# Tuning a nanobody against a bacterial cupin

The target is a bacterial cupin: MRPGELSDSESKPEARLRAEGLDPSAWSNGPGERYDAHVHGYDKVIVVDTGSIAFGLPEWNEVVDLVAGDRLELPAATRHDAVVGPLGVRCLEAHLPAGSLRAVVHRPAGGW

The starting nanobody, numbered sequentially along its chain: EVQLVESGGGLVQAGGSLRLSCVASGITIGEESIAWYRQPPGNERDWVATIFDKQTQYADSVKGRFTVSRDNAKNTLYLQMNSLEPEDTATYYCWDLDNQIWGQGTLVTVSS

Co-folded model of the target and the binder:
């Protein structure tokens, strides 16, 4: 395996986030995997590359379902959890300084 | 009773190939979310690949090297592993999301 191979095969959403000046990193997980509710001190942009994931927003008792191409913007200190869909998920995630995002925003594929 | 039985593990040199099998009973594999996971020695299980509704998804670490397929007539899920690396050494398990059932595992050891 050659060094740097993954950076040469960037996904289309990854390239789009870099074009915005963001520094995305990828993560993935398998079907039905859960992420416990937590908060963080930075703003976060998440894009689904493949598969699906549902983000829970317990403070508003809402769930945001993301499929491939969908984007979720999460300001700092927004409590959230997640459940990975039945195929698994690969997400691209970039961080921004707190205050860069004003609200939780879900942008479906084609709307960003 | 639902059962998943993995087989095909063994010792292989780096760069080599193996095909793992997961034979199911008590369920019909064709419409299930079925995944391969692996547990490296001394570590937690990591997701490897999923097949669901004719679609497949792979962890970045195995993409391009591993292929999941199924044979509905044999009620069997396969994992073809090519270009094996020592870090692929693990016990490989298949897992059915809906029934939440693991197989017993099959050990793959990749020597350098």
């Amino acid at each position: 395996m050659r060094p740097g191979e993954l950076s040469d095969s960037e996904s289309k959403p990854e390239a789009r986030l870099r074009a915005e000046g963001l520094d995305p990193s990828a993560w993935s997980n398998g079907p039905g995997e859960r992420y416990d509710a937590h908060v963080h001190g930075y703003d976060k942009v998440i894009v689904v590359d493949t598969g699906s994931i549902a983000f829970g927003l317990p403070e508003w008792n809402e769930v945001v379902d993301l499929v491939a191409g969908d984007r979720l913007e999460l300001p700092a200190a927004t409590r959230h959890d997640a459940v990975v869909g039945p195929l698994g998920v690969r997400c691209l995630e970039a961080h921004l300084p707190a205050g860069s995002l004003r609200a939780v925003v879900h942008r479906p594929a084609g709307g960003w | 009773e639902v059962q998943l039985v993995e087989s095909g593990g063994g010792l292989v040199q780096a760069g080599g190939s193996l095909r793992l099998s997961c034979v199911a009973s008590g369920i019909t594999i064709g419409e299930e979310s079925i995944a391969w996971y692996r547990q490296p020695p001394g570590n937690e299980r990591d997701w490897v690949a999923t097949i669901f509704d004719k679609q497949t998804q792979y962890a970045d670490s195995v993409k391009g090297r591993f292929t999941v397929s199924r044979d509905n007539a044999k009620n069997t899920l396969y994992l073809q592993m090519n270009s094996l690396e020592p870090e692929d050494t693990a016990t490989y398990y298949c897992w059915d999301l809906d029934n939440q059932i693991w197989g017993q595992g099959t050990l793959v050891t990749v020597s350098s």

All structures and binding effects described here are computed predictions, and none has been measured.

## Step 1: Positions 52 and 97

The binder changes F to Y at position 52 in CDR2 and L to F at position 97 in CDR3. F52 rests on target P86 and L87, and L97 on target P31 and P86.

The variant scores below the starting design, which remains the baseline. Y52 keeps the same partners, while F97 extends to target G32 and G85. Binder Q57 trades a hydrogen bond to the target backbone at G51 for one at V89, binder T50 loses its bond to target L87, and binder D60 stops packing against target R90. The larger ring at 97 may nudge the whole nanobody out of register.

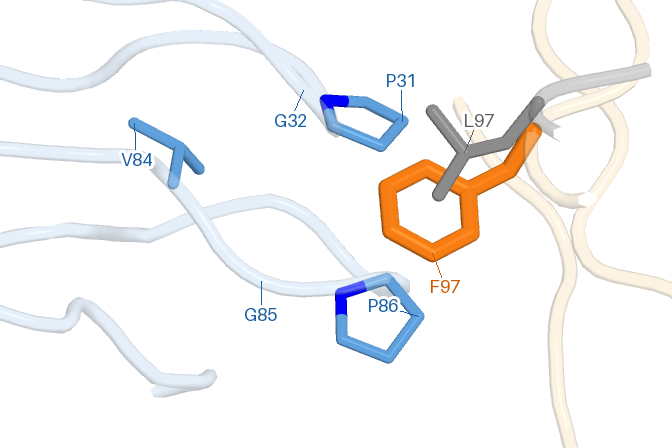
L to F at position 97 near target P31, G32, G85 and P86, with the old side chain gray, the new one orange and target residues blue. These views use one predicted model apiece and draw its polar contacts as dashes; the description keeps to bonds found in a majority of the models.

## Step 2: Positions 52 and 56

F to Y at position 52 now accompanies T to I at position 56, where the CDR2 threonine only grazes target L87.

The predicted effect is neutral, and the baseline stays. Y52 covers target P86 and L87 as phenylalanine does, and I56 remains peripheral. Both the added hydroxyl and the greasier side chain appear tolerated.

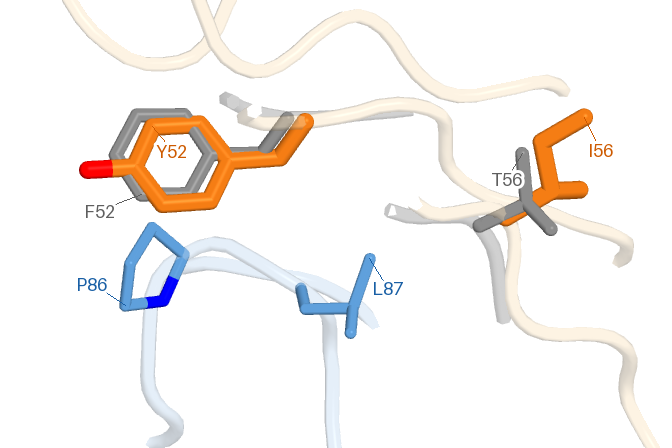
F to Y at position 52 and T to I at position 56, beside target P86 and L87.

## Step 3: Positions 50 and 97

The mutations are T to L at position 50 and L to F at position 97. Binder T50, in CDR2, sits against target P31 and L87 and hydrogen-bonds to the L87 backbone. L97 touches both target prolines, P31 and P86.

This pair ranks far lower, with no reliable binding mode. Leucine lacks threonine's hydroxyl and needs more room, so both mutations may crowd target P31.

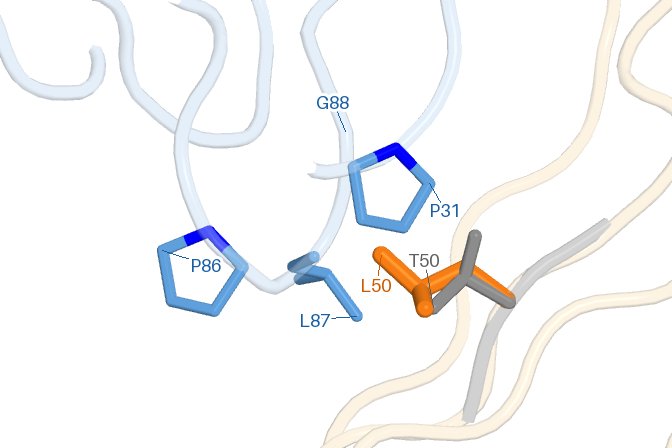
T to L at position 50, overlaid on the baseline pose near target P31, P86 and L87.

## Step 4: Positions 50 and 97

The same two residues flanking target P31 change differently: T to Q at position 50 and L to R at position 97.

Affinity is expected to fall sharply, and the model cannot place the binder with confidence. Glutamine can hydrogen-bond but is probably too long to replace threonine, while arginine brings a charge to a nonpolar proline surface.

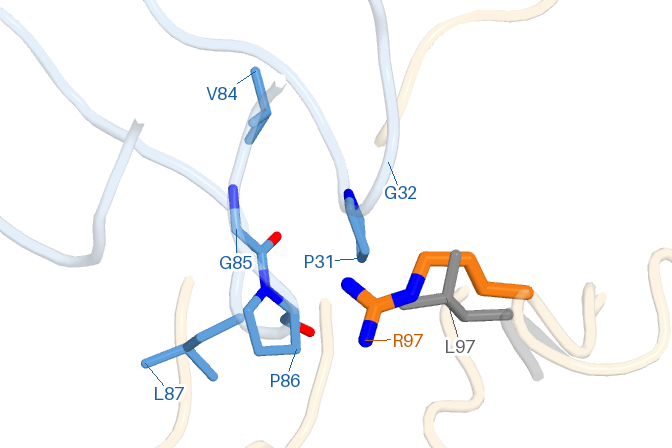
L to R at position 97, overlaid on the baseline pose near target P31, G32 and P86.

## Step 5: Positions 52 and 57

F to Y at position 52 is paired with Q to R at position 57. Binder Q57, in CDR2, lies across target T50, L87 and V89, hydrogen-bonding to that threonine and to the G51 backbone.

The variant scores far below the baseline and has no dependable pose. Since Y52 is tolerated in step 2, arginine is the likelier cause, perhaps because it brings positive charge near target R90.

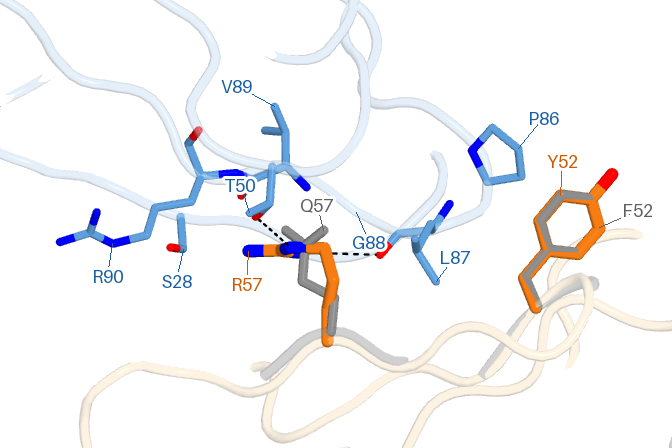
Q to R at position 57 and F to Y at position 52, with target T50, P86, L87, V89 and R90.

## Step 6: Positions 33 and 97

Here the binder takes S to W at position 33 and L to F at position 97. S33, in CDR1, touches target P86 and hydrogen-bonds to its backbone, and L97 contacts the same proline.

The pair is predicted to impair binding severely, leaving no credible complex. Tryptophan probably cannot fit where serine does, especially with another ring arriving nearby.

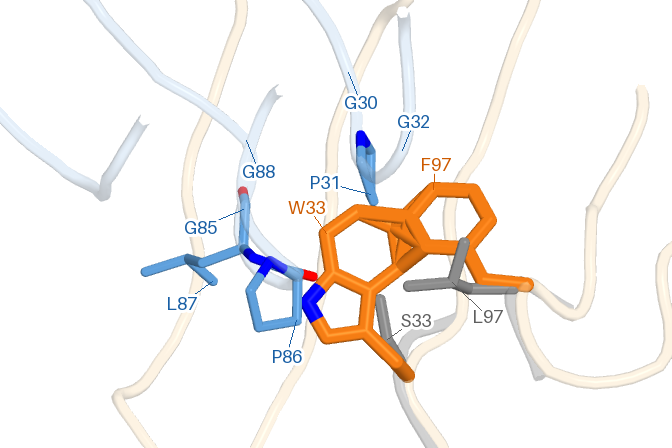
S to W at position 33 and L to F at position 97, overlaid on the baseline pose around target P31 and P86.

## Step 7: Positions 52 and 98

F to Y at position 52, over target P86 and L87, comes with D to W at position 98. Binder D98, in CDR3, has no consistent contact with the target.

This combination is predicted to improve binding, and the baseline now carries Y52 and W98. Tyrosine keeps the existing packing and tryptophan finds no steady partner, so the contacts do not explain the gain. Step 2 hints that W98 matters more, but it is not tested alone.

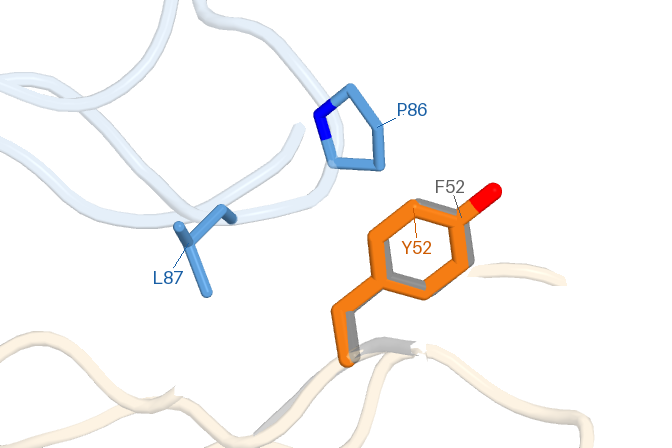
F to Y at position 52, against target P86 and L87.

## Step 8: Positions 52 and 55

Two CDR2 residues change, Y to T at position 52 and Q to Y at position 55. Both lean on target L87, and Y52 also covers P86.

The result ranks much lower, without a convincing pose. Threonine is probably too short to cover the proline, and a ring at 55 may not make up for it.

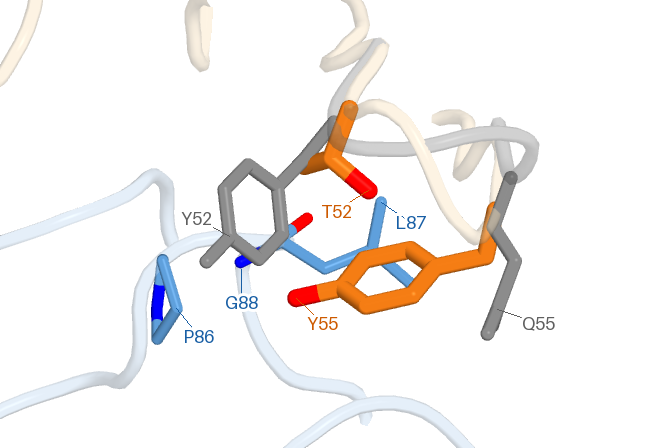
Q to Y at position 55 and Y to T at position 52, overlaid on the baseline pose by target P86 and L87.

## Step 9: Positions 55 and 57

The mutations are Q to M at position 55 and Q to D at position 57. Both glutamines contact target L87, and Q57 also reaches target T50, G51 and V89.

They are predicted to be strongly deleterious, and the binder's placement becomes uncertain. Short, charged aspartate seems a poor match for the leucine and valine it would face, though M55 may share the blame.

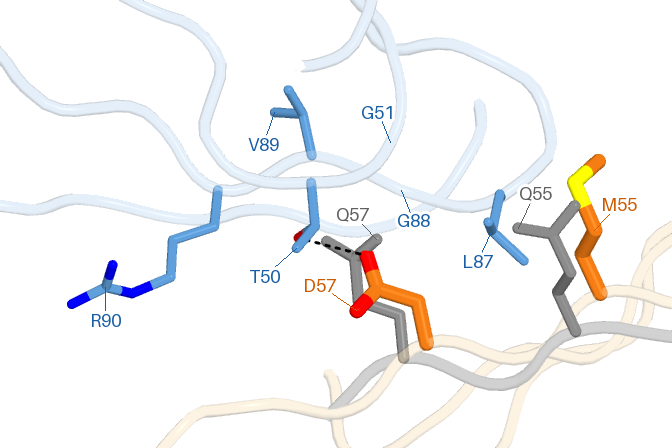
Q to D at position 57 and Q to M at position 55, near target T50, G51, L87 and V89.

## Step 10: Positions 52 and 97

Y to F at position 52 restores the original ring over target P86 and L87, while L to F at position 97 replaces the leucine on target P31 and P86.

The variant scores well below the baseline, by a large margin. F97 again spreads to target G32 and G85, and F52 loses L87. Binder Y37 gains a hydrogen bond to the target P31 backbone and W98 meets P86, but binder Q57 loses its packing on target T50 and its bond to G51, and D60 no longer packs on target R90. The resemblance to step 1 suggests that F97 gains local contact at the expense of the rest of the interface.

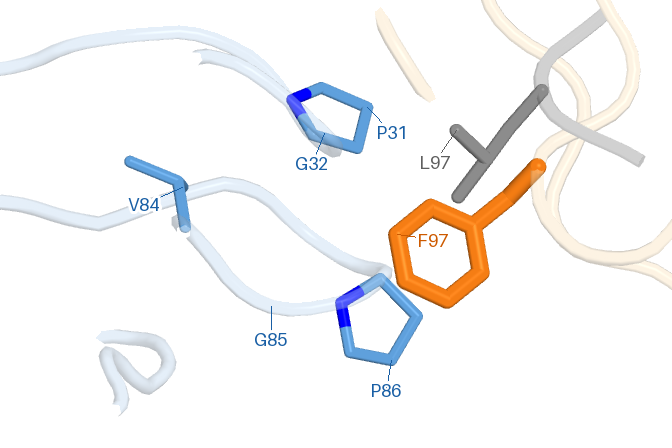
L to F at position 97, among target P31, G32, G85 and P86.

## Step 11: Positions 35 and 52

This step makes A to L at position 35 and Y to S at position 52. Binder A35, in CDR1, lies against target P31, and Y52 against target P86 and L87.

A large loss of affinity is predicted, and no trustworthy pose emerges. Leucine may overfill the space beside P31 while serine leaves P86 uncovered.

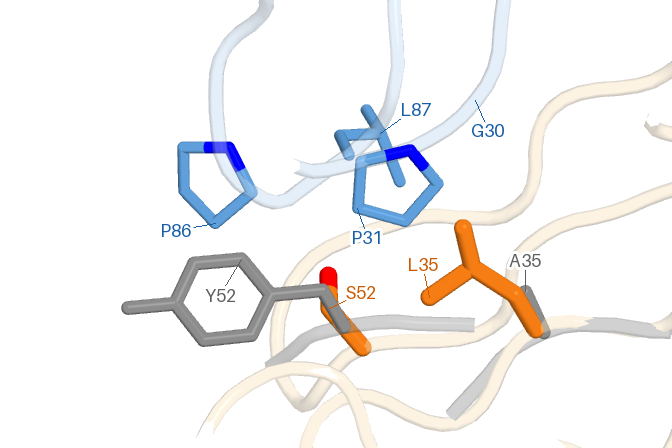
Y to S at position 52 and A to L at position 35, overlaid on the baseline pose near target P31, P86 and L87.

## Step 12: Positions 33 and 52

S to G at position 33 joins Y to L at position 52. Both original residues touch target P86, with serine also bonding to its backbone.

The design ranks far lower and has no well-defined docking position. Glycine has no hydroxyl to offer, and leucine lacks the flat aromatic face that generally suits a proline.

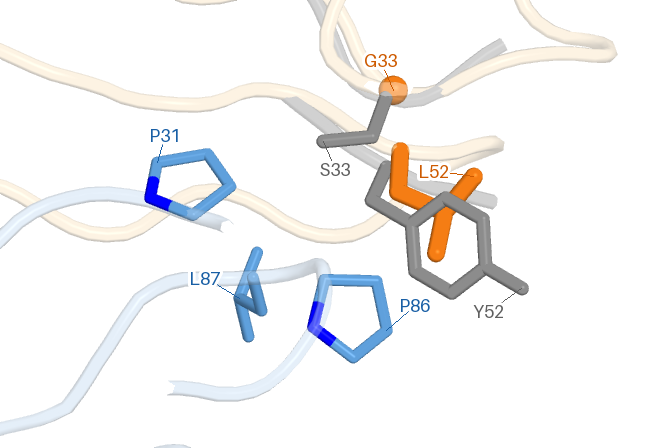
Y to L at position 52 and S to G at position 33, overlaid on the baseline pose by target P86 and L87.

## Step 13: Positions 54 and 57

CDR2 receives K to D at position 54 and Q to M at position 57. K54 makes no lasting target contact, whereas Q57 packs on target T50, L87 and V89 and hydrogen-bonds to T50 and G51.

The pair is expected to enhance affinity, so D54 and M57 join the baseline. M57 gives up the hydrogen bonds but extends its packing to target G88 and R90. A flexible, uncharged chain plausibly suits this partly hydrophobic patch better than arginine or aspartate. D54 stays clear of the target, though a contribution from the charge reversal cannot be excluded.

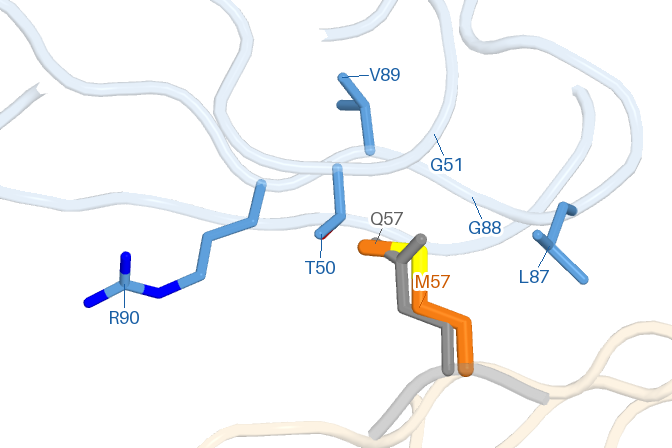
Q to M at position 57, with target T50, L87, G88, V89 and R90.

## Step 14: Positions 50 and 56

The binder changes T to I at position 50 and T to S at position 56. Its T50 touches target P31 and bonds to the L87 backbone, while T56 only brushes L87.

Predicted binding is greatly impaired, with no reliable pose. Position 56 tolerates a change in step 2, which points toward I50, a residue that keeps threonine's branching but adds bulk and drops the hydroxyl.

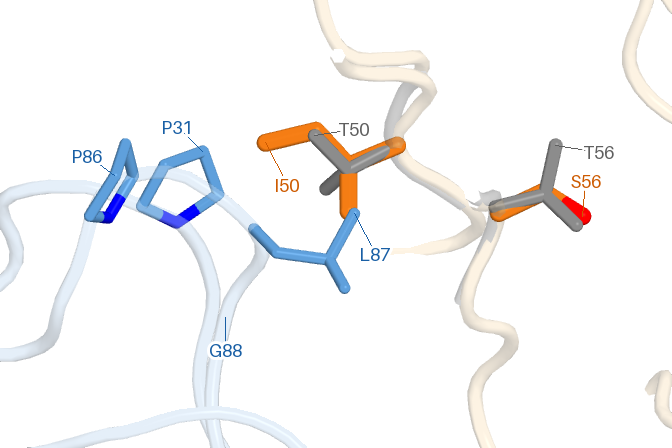
T to I at position 50 and T to S at position 56, overlaid on the baseline pose near target P31 and L87.

## Step 15: Positions 33 and 52

S to G at position 33 is combined with Y to F at position 52. In the current baseline, S33 bonds to target P86, and Y52 packs on that proline alone.

The variant scores below the baseline. F52 still covers P86 and binder W47 picks up target P31, but G33 makes no steady contact. Losing the serine's hydrogen bond is a plausible cost. The pose survives here and not in step 12, which supports an aromatic ring at 52.

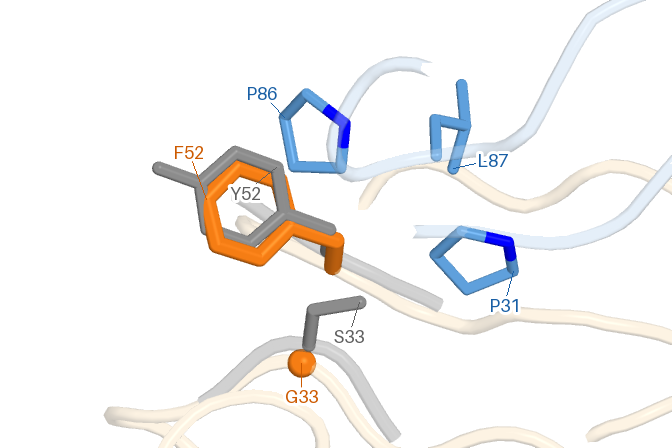
Y to F at position 52 and S to G at position 33, near target P31, P86 and L87.

## Step 16: Positions 52 and 97

The mutations are Y to R at position 52 and L to R at position 97. Both original side chains rest on target P86, and L97 also on P31.

This is predicted to be highly deleterious, and no confident complex forms. The prolines offer neither arginine a counter-charge, and the two may also repel each other.

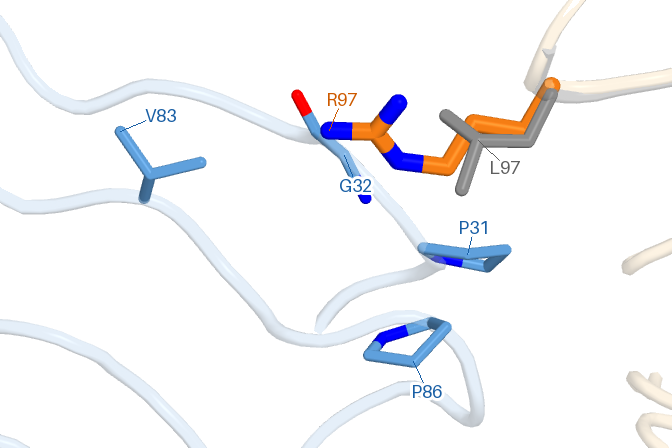
L to R at position 97, overlaid on the baseline pose near target P31, G32 and P86.

## Step 17: Positions 50 and 97

T to V at position 50 comes with L to V at position 97. Both binder residues pack on target P31, with T50 also bonding to target L87 and L97 touching P86.

The pair ranks far lower and cannot be docked with confidence. Valine nearly matches threonine in shape, which suggests that the hydroxyl matters, but V97 may also be too short to span the prolines.

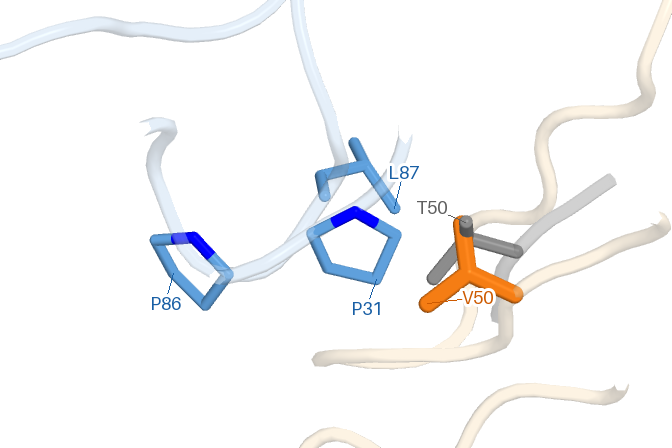
T to V at position 50, beside target P31, P86 and L87.

## What this target wants

The best design is the baseline from step 13, carrying Y52, D54, M57 and W98. It ranks far above the start, and its modelled interface is moderately confident.

Its sequence is: EVQLVESGGGLVQAGGSLRLSCVASGITIGEESIAWYRQPPGNERDWVATIYDDQTMYADSVKGRFTVSRDNAKNTLYLQMNSLEPEDTATYYCWDLWNQIWGQGTLVTVSS

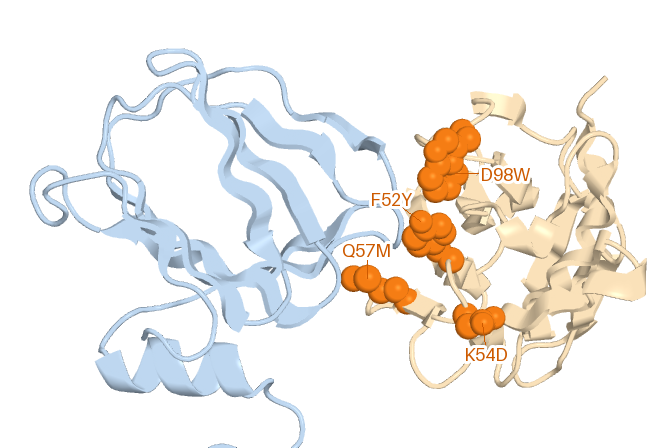
The final complex, with the target pale blue, the binder pale orange and side chains that differ from the start as orange spheres.

The predictions favor a close fit around the target loops carrying P31, P86 and L87. Binder A35, W95 and L97 pack on P31, while L97 and an aromatic ring at 52 cover P86, and Q55 rests on L87. Small hydroxyl-bearing residues are preferred at binder positions 33 and 50, where they bond to the target backbone. Position 57 favors a long, uncharged side chain, with methionine in the best design lying along target L87 to R90.

The framework completes the modelled interface: Y37 hydrogen-bonds to target E33, W47 packs on target N29 and G30, and D60 forms a salt bridge with target R90. These residues are never varied. D54 and W98 arrive in favorable pairs but have no evident contact role.

The predictions argue against extra bulk at binder positions 33, 35 and 97, replacing its T50, losing the ring at 52, and placing charge at 52, 57 or 97. Because every step changes two residues, these preferences are inferences, firmest where a pattern recurs.